A minibinder against a PadR family transcription regulator

A tyrosine on one of the target's helices sat in the middle of this site, with a glutamate and an alanine about a turn away and several basic side chains around the edge. The target was Transcription regulator PadR N-terminal domain-containing protein, and the binder was a helical miniprotein of 88 residues.

Target sequence: MGAKISSDLIRGHTDTIVLAILKEGDSYGYEIYKKIIEKSEGQYELKEATLYSSFRRLEQEGCVTSYWGSETQGGRRKYYSMTASGETLYKRNRDDWEFTKEVIDKLL

Starting binder sequence: HVNIEYFREKAEEFLEAMNMAFEEFDGGFSEESLKEVIEEIVSMAAEGASKEELYNYLKSKAIQVVDDDERIENFMKQFKEFLSELLQ

Co-folded model of the target and the binder:
Amino acid sequence: MGAKISSDLIRGHTDTIVLAILKEGDSYGYEIYKKIIEKSEGQYELKEATLYSSFRRLEQEGCVTSYWGSETQGGRRKYYSMTASGETLYKRNRDDWEFTKEVIDKLL
Amino acid sequence: HVNIEYFREKAEEFLEAMNMAFEEFDGGFSEESLKEVIEEIVSMAAEGASKEELYNYLKSKAIQVVDDDERIENFMKQFKEFLSELLQ
């Protein structure tokens, strides 16, 4: 029986998770969605709308760029690529996460 | 009873994200059409439209701008969940 992480506990981490996936290579939105489901072993019930809101936010902040891939069936796929600013944000957020875990562990 | 301003904010967020996904395949609503869809959904909700009526309206519009049944179905499922969270 797979436990699911609560949305309250995962809130605010979507951007960092997206950047972690893109650190491994450029990808398109639905592929990123599937990778998150797979890597979390289904324990993160990510809504696709939440994911695309993250792409929009990251692109507005200059942390991700997009480009159209080559020919695909039914049109070109939009790929996302992490920028240098995105790498900096990822590293900062990873450090912040480790600090958060340390603080919360002291309080539990 | 729904808070219409809160519902509008969340509906805009959802529908903009949905349209970004639709645009991934050279589909989706124009800026003007998306605003019209958002306004109609908010208006329908303010007038007490059922979740089913809102669902059917959005689906009827989505099929006009996307030729990918899997994507439409996925987002319509998410829209149904969205409505359940915000409307009684």

All structures were computed, and so was every verdict on whether a mutation strengthened binding, weakened it or left it alone; nothing was measured. At the outset, the binder's helix 1 lay across target Ala49, Tyr52 and Arg56, while its helix 4 met target Lys47, Glu48 and Ala49. Each new design was made by mutating the best binder so far, the working design.

Phe25Ile left predicted binding about the same. This helix 1 phenylalanine had only grazed target Arg77, and isoleucine made no lasting contact, so there was probably little to lose. The starting sequence remained the working design.

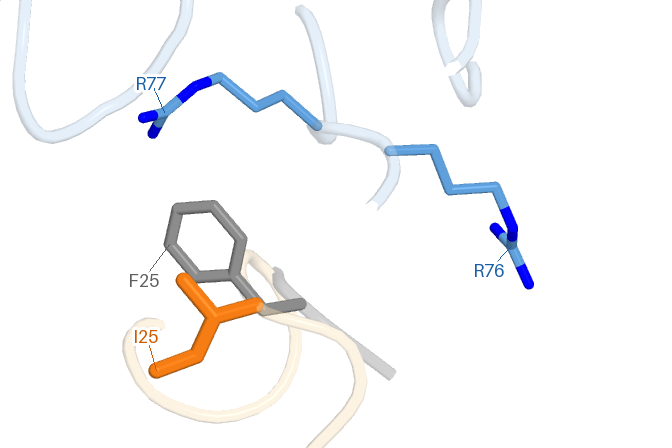
Phe25Ile near target Arg76 and Arg77, with the old side chain gray, the new one orange and target residues blue. Only one of the repeated predictions is pictured each time, with dashes for its possible hydrogen bonds; only those that persist from model to model count as bonds in the text.

With Glu24Ile+Glu81His, predicted binding was weaker, and the binder could not be placed reliably. Glu24 on binder helix 1 had hydrogen-bonded to target Tyr52 and the Gly29 backbone, whereas Glu81 on helix 4 only brushed target Lys47. An isoleucine side chain cannot make those bonds, so it was the likelier culprit, though the pair was not separated.

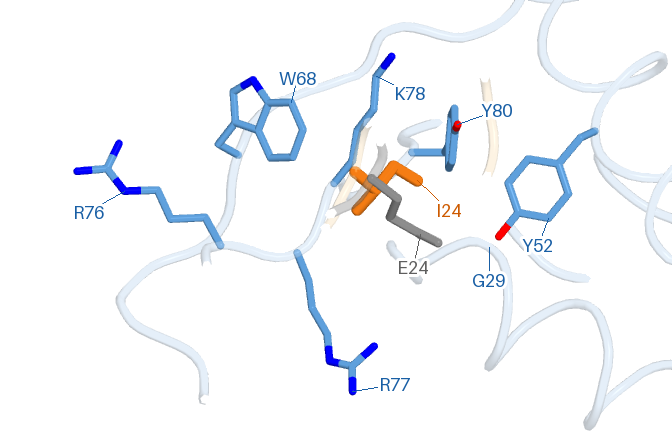
Glu24Ile, overlaid on the earlier pose, near target Gly29, Tyr52 and Lys78.

Phe14Met+Arg71His weakened predicted binding and left the docking uncertain. On binder helix 1, Phe14 had rested against target Ala49; on helix 4, Arg71 had formed a salt bridge to target Glu48 and a hydrogen bond to Tyr52. Losing either the broad ring or the long cation could have been responsible.

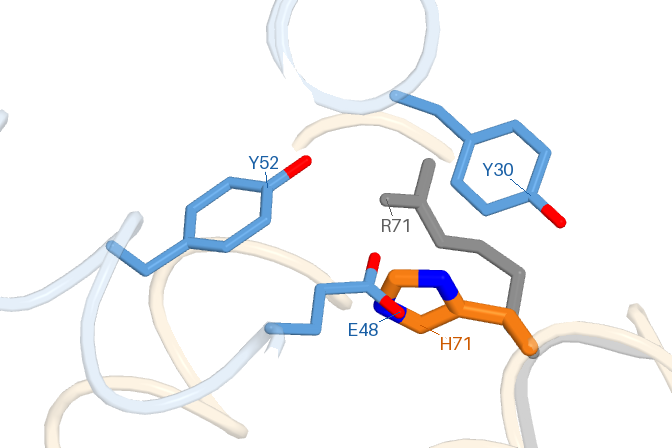
Arg71His, overlaid on the earlier pose, with target Tyr30, Glu48 and Tyr52.

Glu16Asp made no real difference to predicted binding and was not kept. From helix 1, the shorter acid still lay against target Arg56 and preserved the salt bridge.

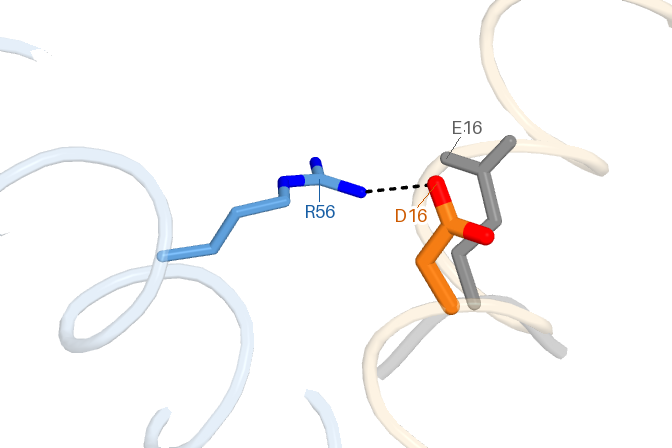
Glu16Asp beside target Arg56.

Gln78Glu gave much stronger predicted binding and became the working design. Like the glutamine, this helix 4 glutamate lay against target Lys47 and Glu48 and hydrogen-bonded to the backbone of Glu48 and Ala49. A carboxylate may be a better partner for backbone amides at the start of a helix, particularly beside a lysine. The contacts alone did not explain so large a gain, since the new charge sat near target Glu48, and binder Ala17 lost touch with target Ser53.

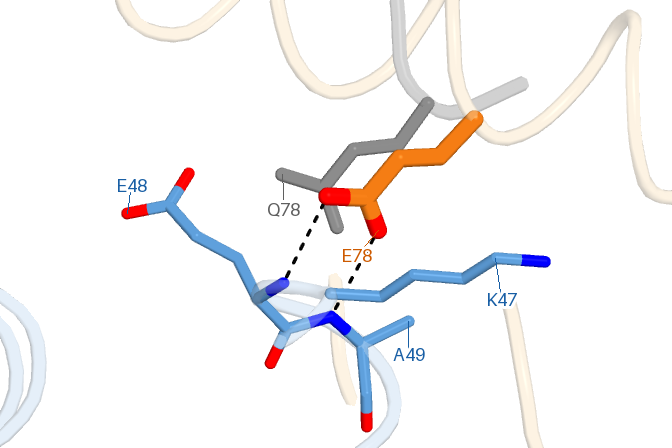
Gln78Glu with target Lys47, Glu48 and Ala49.

For Phe14Asn+Glu70Asp, predicted binding was far weaker, with no dependable placement. A small polar amide replaced the ring covering target Ala49, and binder Glu70, which in the working design hydrogen-bonded to target Tyr30, was shortened. Both changes may have contributed.

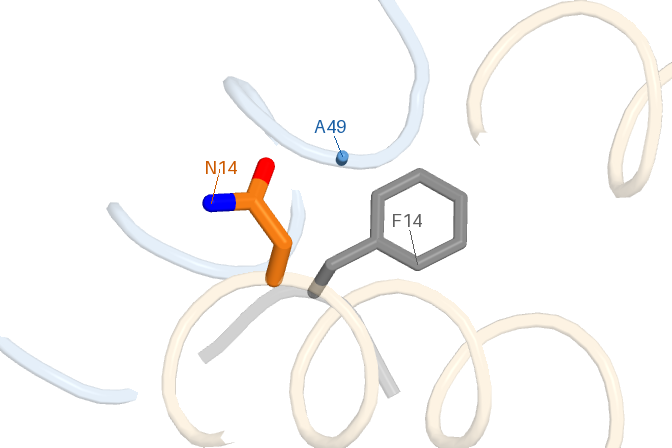
Phe14Asn beside target Ala49.

Arg71Leu+Phe75Asn weakened predicted binding sharply. Binder Arg71 had engaged target Tyr30 and paired with Glu48, while Phe75, a turn along binder helix 4, covered target Glu48 and Ala49. No convincing complex emerged, plausibly because that helix lost a charge pair and a hydrophobic surface together.

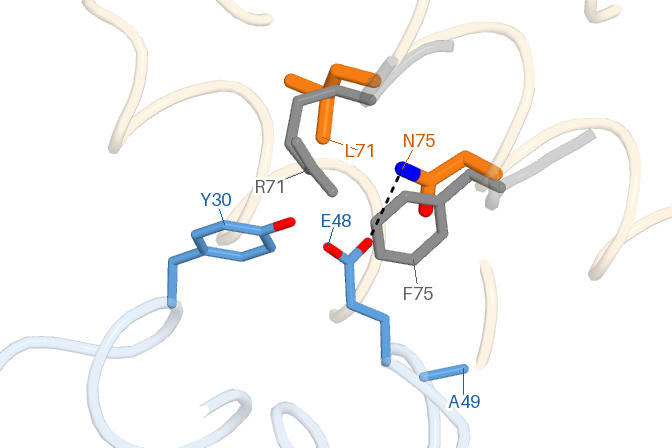
Arg71Leu+Phe75Asn with target Tyr30, Glu48 and Ala49.

Ala21Arg made predicted binding much weaker. The helix 1 alanine had sat against target Tyr52; arginine kept that contact, reached Tyr30 and formed a salt bridge to Glu48. However, binder Glu24 lost its bond to the target Gly29 backbone, and target Tyr30 lost its hydrogen bond to binder Glu70 and its packing with binder Arg71. The large side chain apparently made its contacts at the expense of its neighbours.

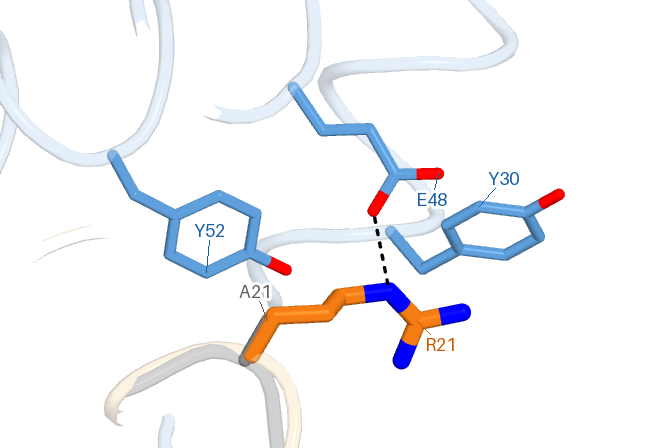
Ala21Arg among target Tyr30, Glu48 and Tyr52.

After Ala17Ser, predicted binding was essentially unchanged. Serine retained this helix 1 position's contacts with target Ala49 and Tyr52, and also touched Ser53 and hydrogen-bonded to its backbone. The new bond may merely have repaid the cost of taking a hydroxyl out of water. The working design kept alanine.

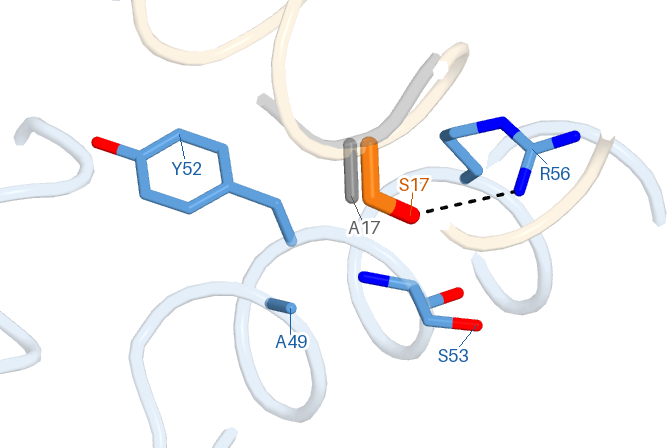
Ala17Ser with target Ala49, Tyr52, Ser53 and Arg56.

Glu16Lys+Met20Leu strengthened predicted binding, and both mutations were carried forward. In the working design, Met20 on helix 1 had been leaning only on target Arg56, whereas leucine nestled among Tyr52, Phe55, Arg56 and Lys78. Binder Lys16 still lay along target Arg56, but exchanged a salt bridge for neighbouring positive charges. Better hydrophobic packing may have outweighed that cost, although neither mutation was tested alone.

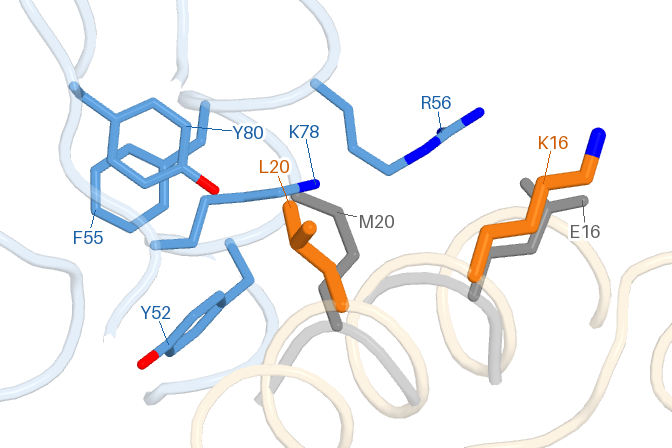
Glu16Lys+Met20Leu with target Tyr52, Phe55, Arg56, Lys78 and Tyr80.

With Phe25Met+Ser33Gln, predicted binding was stronger, and this became the working design. Binder Phe25 had skimmed target Gly74 and Arg77, but methionine held no stable contact, and neither did the old or new residue at position 33 on helix 2. The contacts offered no explanation for the gain.

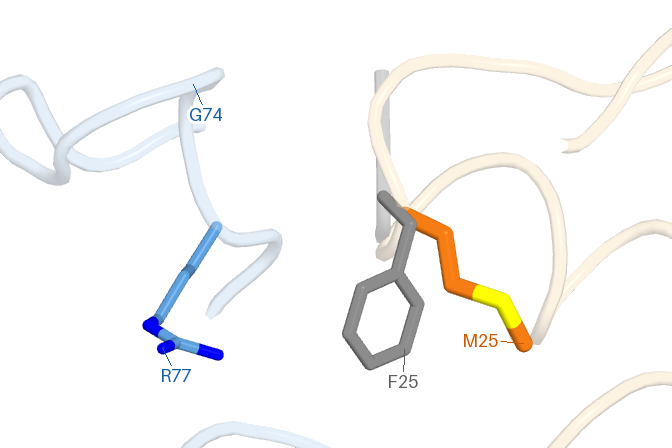
Phe25Met near target Gly74 and Arg77.

Glu13Asn+Glu23Tyr, both on helix 1, led to weaker predicted binding. Binder position 13 was marginal to the interface before and after. Binder Glu23 had formed a salt bridge with target Lys78, which tyrosine gave up to lie against target Trp68. That may have been a poor trade, as may removing two acids near a basic surface.

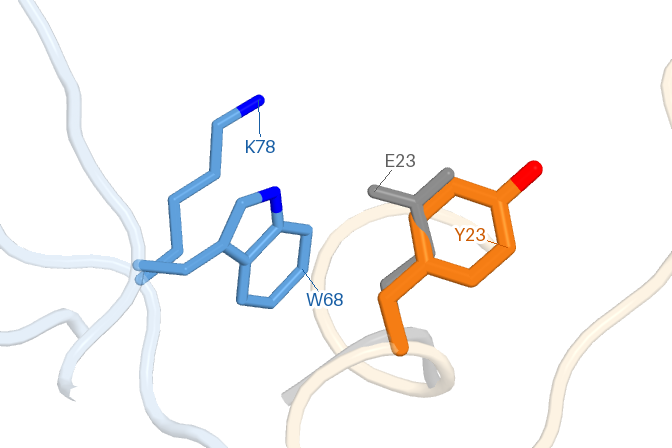
Glu23Tyr with target Trp68 and Lys78.

Asn56Asp+Ser60Glu left predicted binding roughly where it was and was not adopted. Both positions lay on binder helix 3 and made no persistent contact with the target in either form.

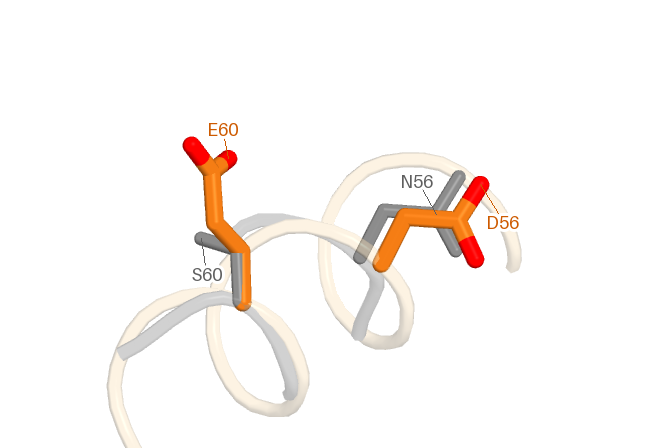
Asn56Asp+Ser60Glu, with no target residue near enough to draw.

Ala17Arg produced far weaker predicted binding and no trustworthy docking. The alanine had been tucked against target Ala49, Tyr52 and Ser53. A space that accepted serine probably had no room for arginine.

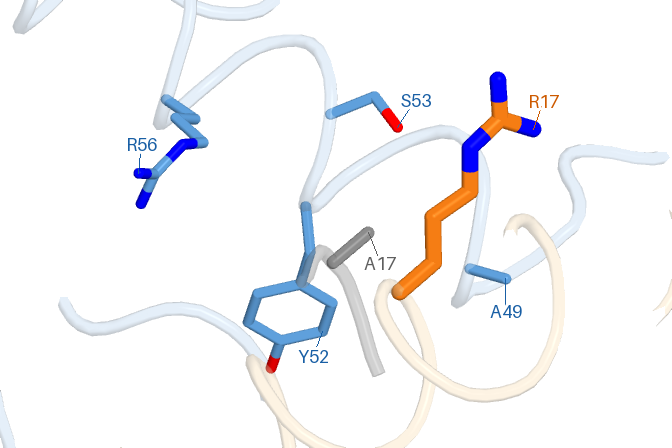
Ala17Arg with target Ala49, Tyr52, Ser53 and Arg56.

In the Ala21Ile+Glu81Leu design, predicted binding was much weaker and the binder's position was unresolved. A branched side chain may have crowded target Tyr52, consistent with the earlier arginine at binder position 21. But leucine also removed the salt bridge that binder Glu81 by then made with target Lys47, so the blame could not be assigned.

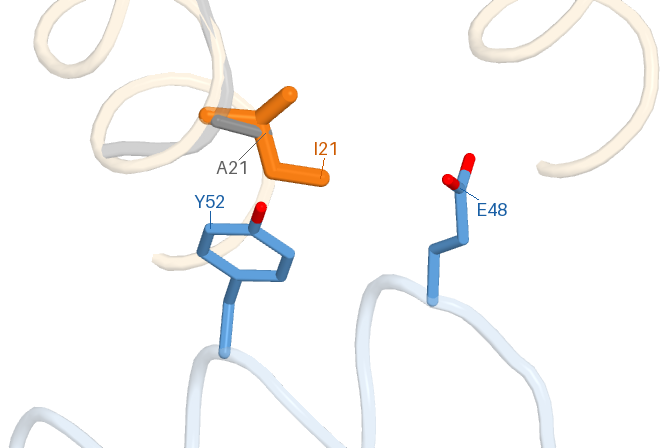
Ala21Ile beside target Glu48 and Tyr52.

Glu24Ile+Arg71Lys greatly weakened predicted binding, leaving no reliable model of the complex. Binder Glu24 had been hydrogen-bonded to target Tyr52 and the backbone of Gly29 and Tyr30, a network isoleucine cannot support. Lysine conserved the charge at binder position 71, but may not have replaced arginine's flat guanidinium group beside target Tyr30 and Glu48.

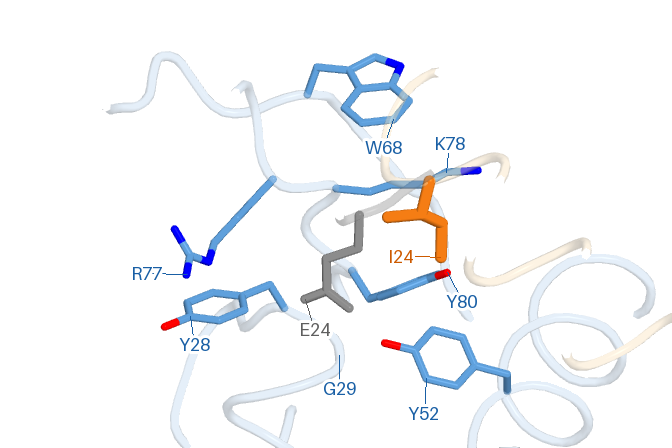
Glu24Ile near target Tyr28, Gly29, Tyr52 and Lys78.

Asp26Arg+Glu78Pro made predicted binding far weaker. Asp26, in a binder loop, had only fleeting contact with target Gly74 and Gly75, and arginine found no steady partner. Binder Pro78 touched target Ala49 but lost the hydrogen bonds to the backbone of Glu48 and Ala49. Since proline may also have distorted helix 4, it was the more probable cause.

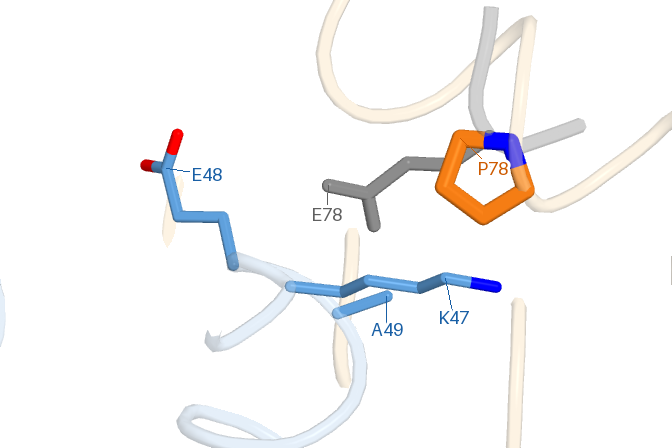
Glu78Pro with target Lys47, Glu48 and Ala49.

With Arg71Asp alone, predicted binding was much weaker. The packing against target Tyr30 disappeared, and the salt bridge to target Glu48 gave way to two acids close together. This tied a loss directly to binder position 71, probably through both missing contacts and repulsion.

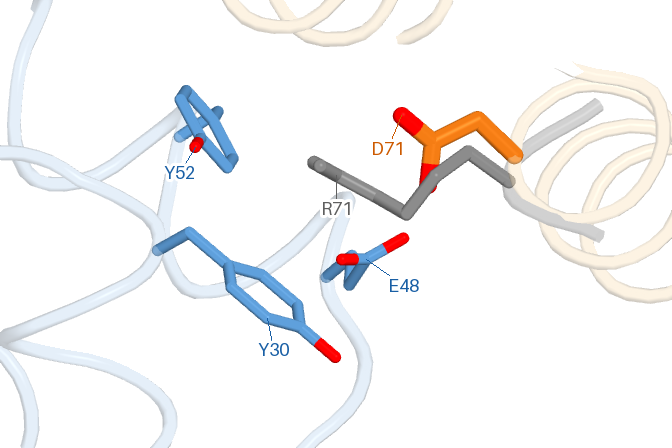
Arg71Asp with target Tyr30, Glu48 and Tyr52.

Leu20Met+Arg71Pro resulted in far weaker predicted binding. Methionine still reached target Tyr52, Phe55 and Arg56, exchanging Lys78 for Tyr80, whereas proline lost hold of target Tyr30 and Glu48. The contacts therefore pointed to the proline, which also suits a helix poorly, though the methionine could not be cleared.

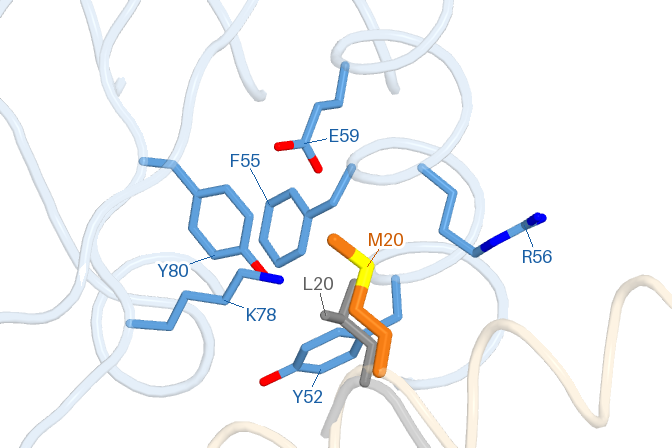
Leu20Met among target Tyr52, Phe55, Arg56, Lys78 and Tyr80.

The best design overall was Glu16Lys+Met20Leu+Phe25Met+Ser33Gln+Gln78Glu. Its predicted binding was much stronger than that of the starting binder, and its interface was modelled with confidence.

Final binder sequence: HVNIEYFREKAEEFLKAMNLAFEEMDGGFSEEQLKEVIEEIVSMAAEGASKEELYNYLKSKAIQVVDDDERIENFMKEFKEFLSELLQ

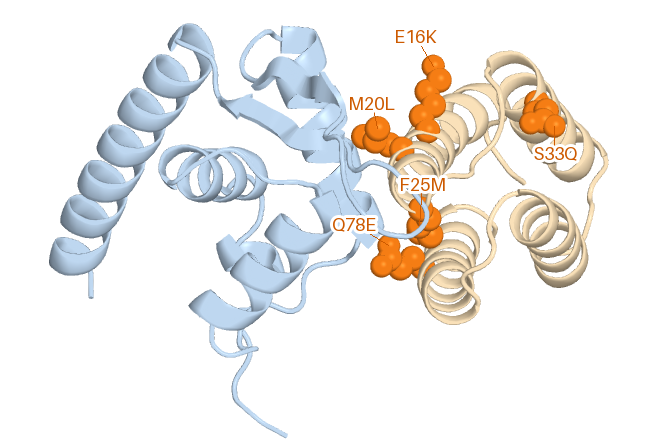
The final complex, with the target pale blue, the binder pale orange and the mutated side chains as orange spheres.

On binder helix 4, the predictions favored glutamate at 78 against the backbone of target Glu48 and Ala49, and arginine at 71 beside target Tyr30 and Glu48. On helix 1, they favored small residues facing target Tyr52: alanine or serine at 17 and alanine at 21. Single mutations supported all of these. Paired mutations suggested, less firmly, leucine at 20 against target Tyr52 and Phe55, glutamate at 24 for target Tyr52 and the Gly29 and Tyr30 backbone, phenylalanines at 14 and 75 over target Ala49, and acids at 23 and 81 for target Lys78 and Lys47.

The predictions went against bulk at binder positions 17 and 21, an acid at 71, and designs that put proline in helix 4 or removed the hydrogen bonds of Glu24. Extra contacts did not by themselves mean stronger predicted binding, particularly when they disturbed those already in place.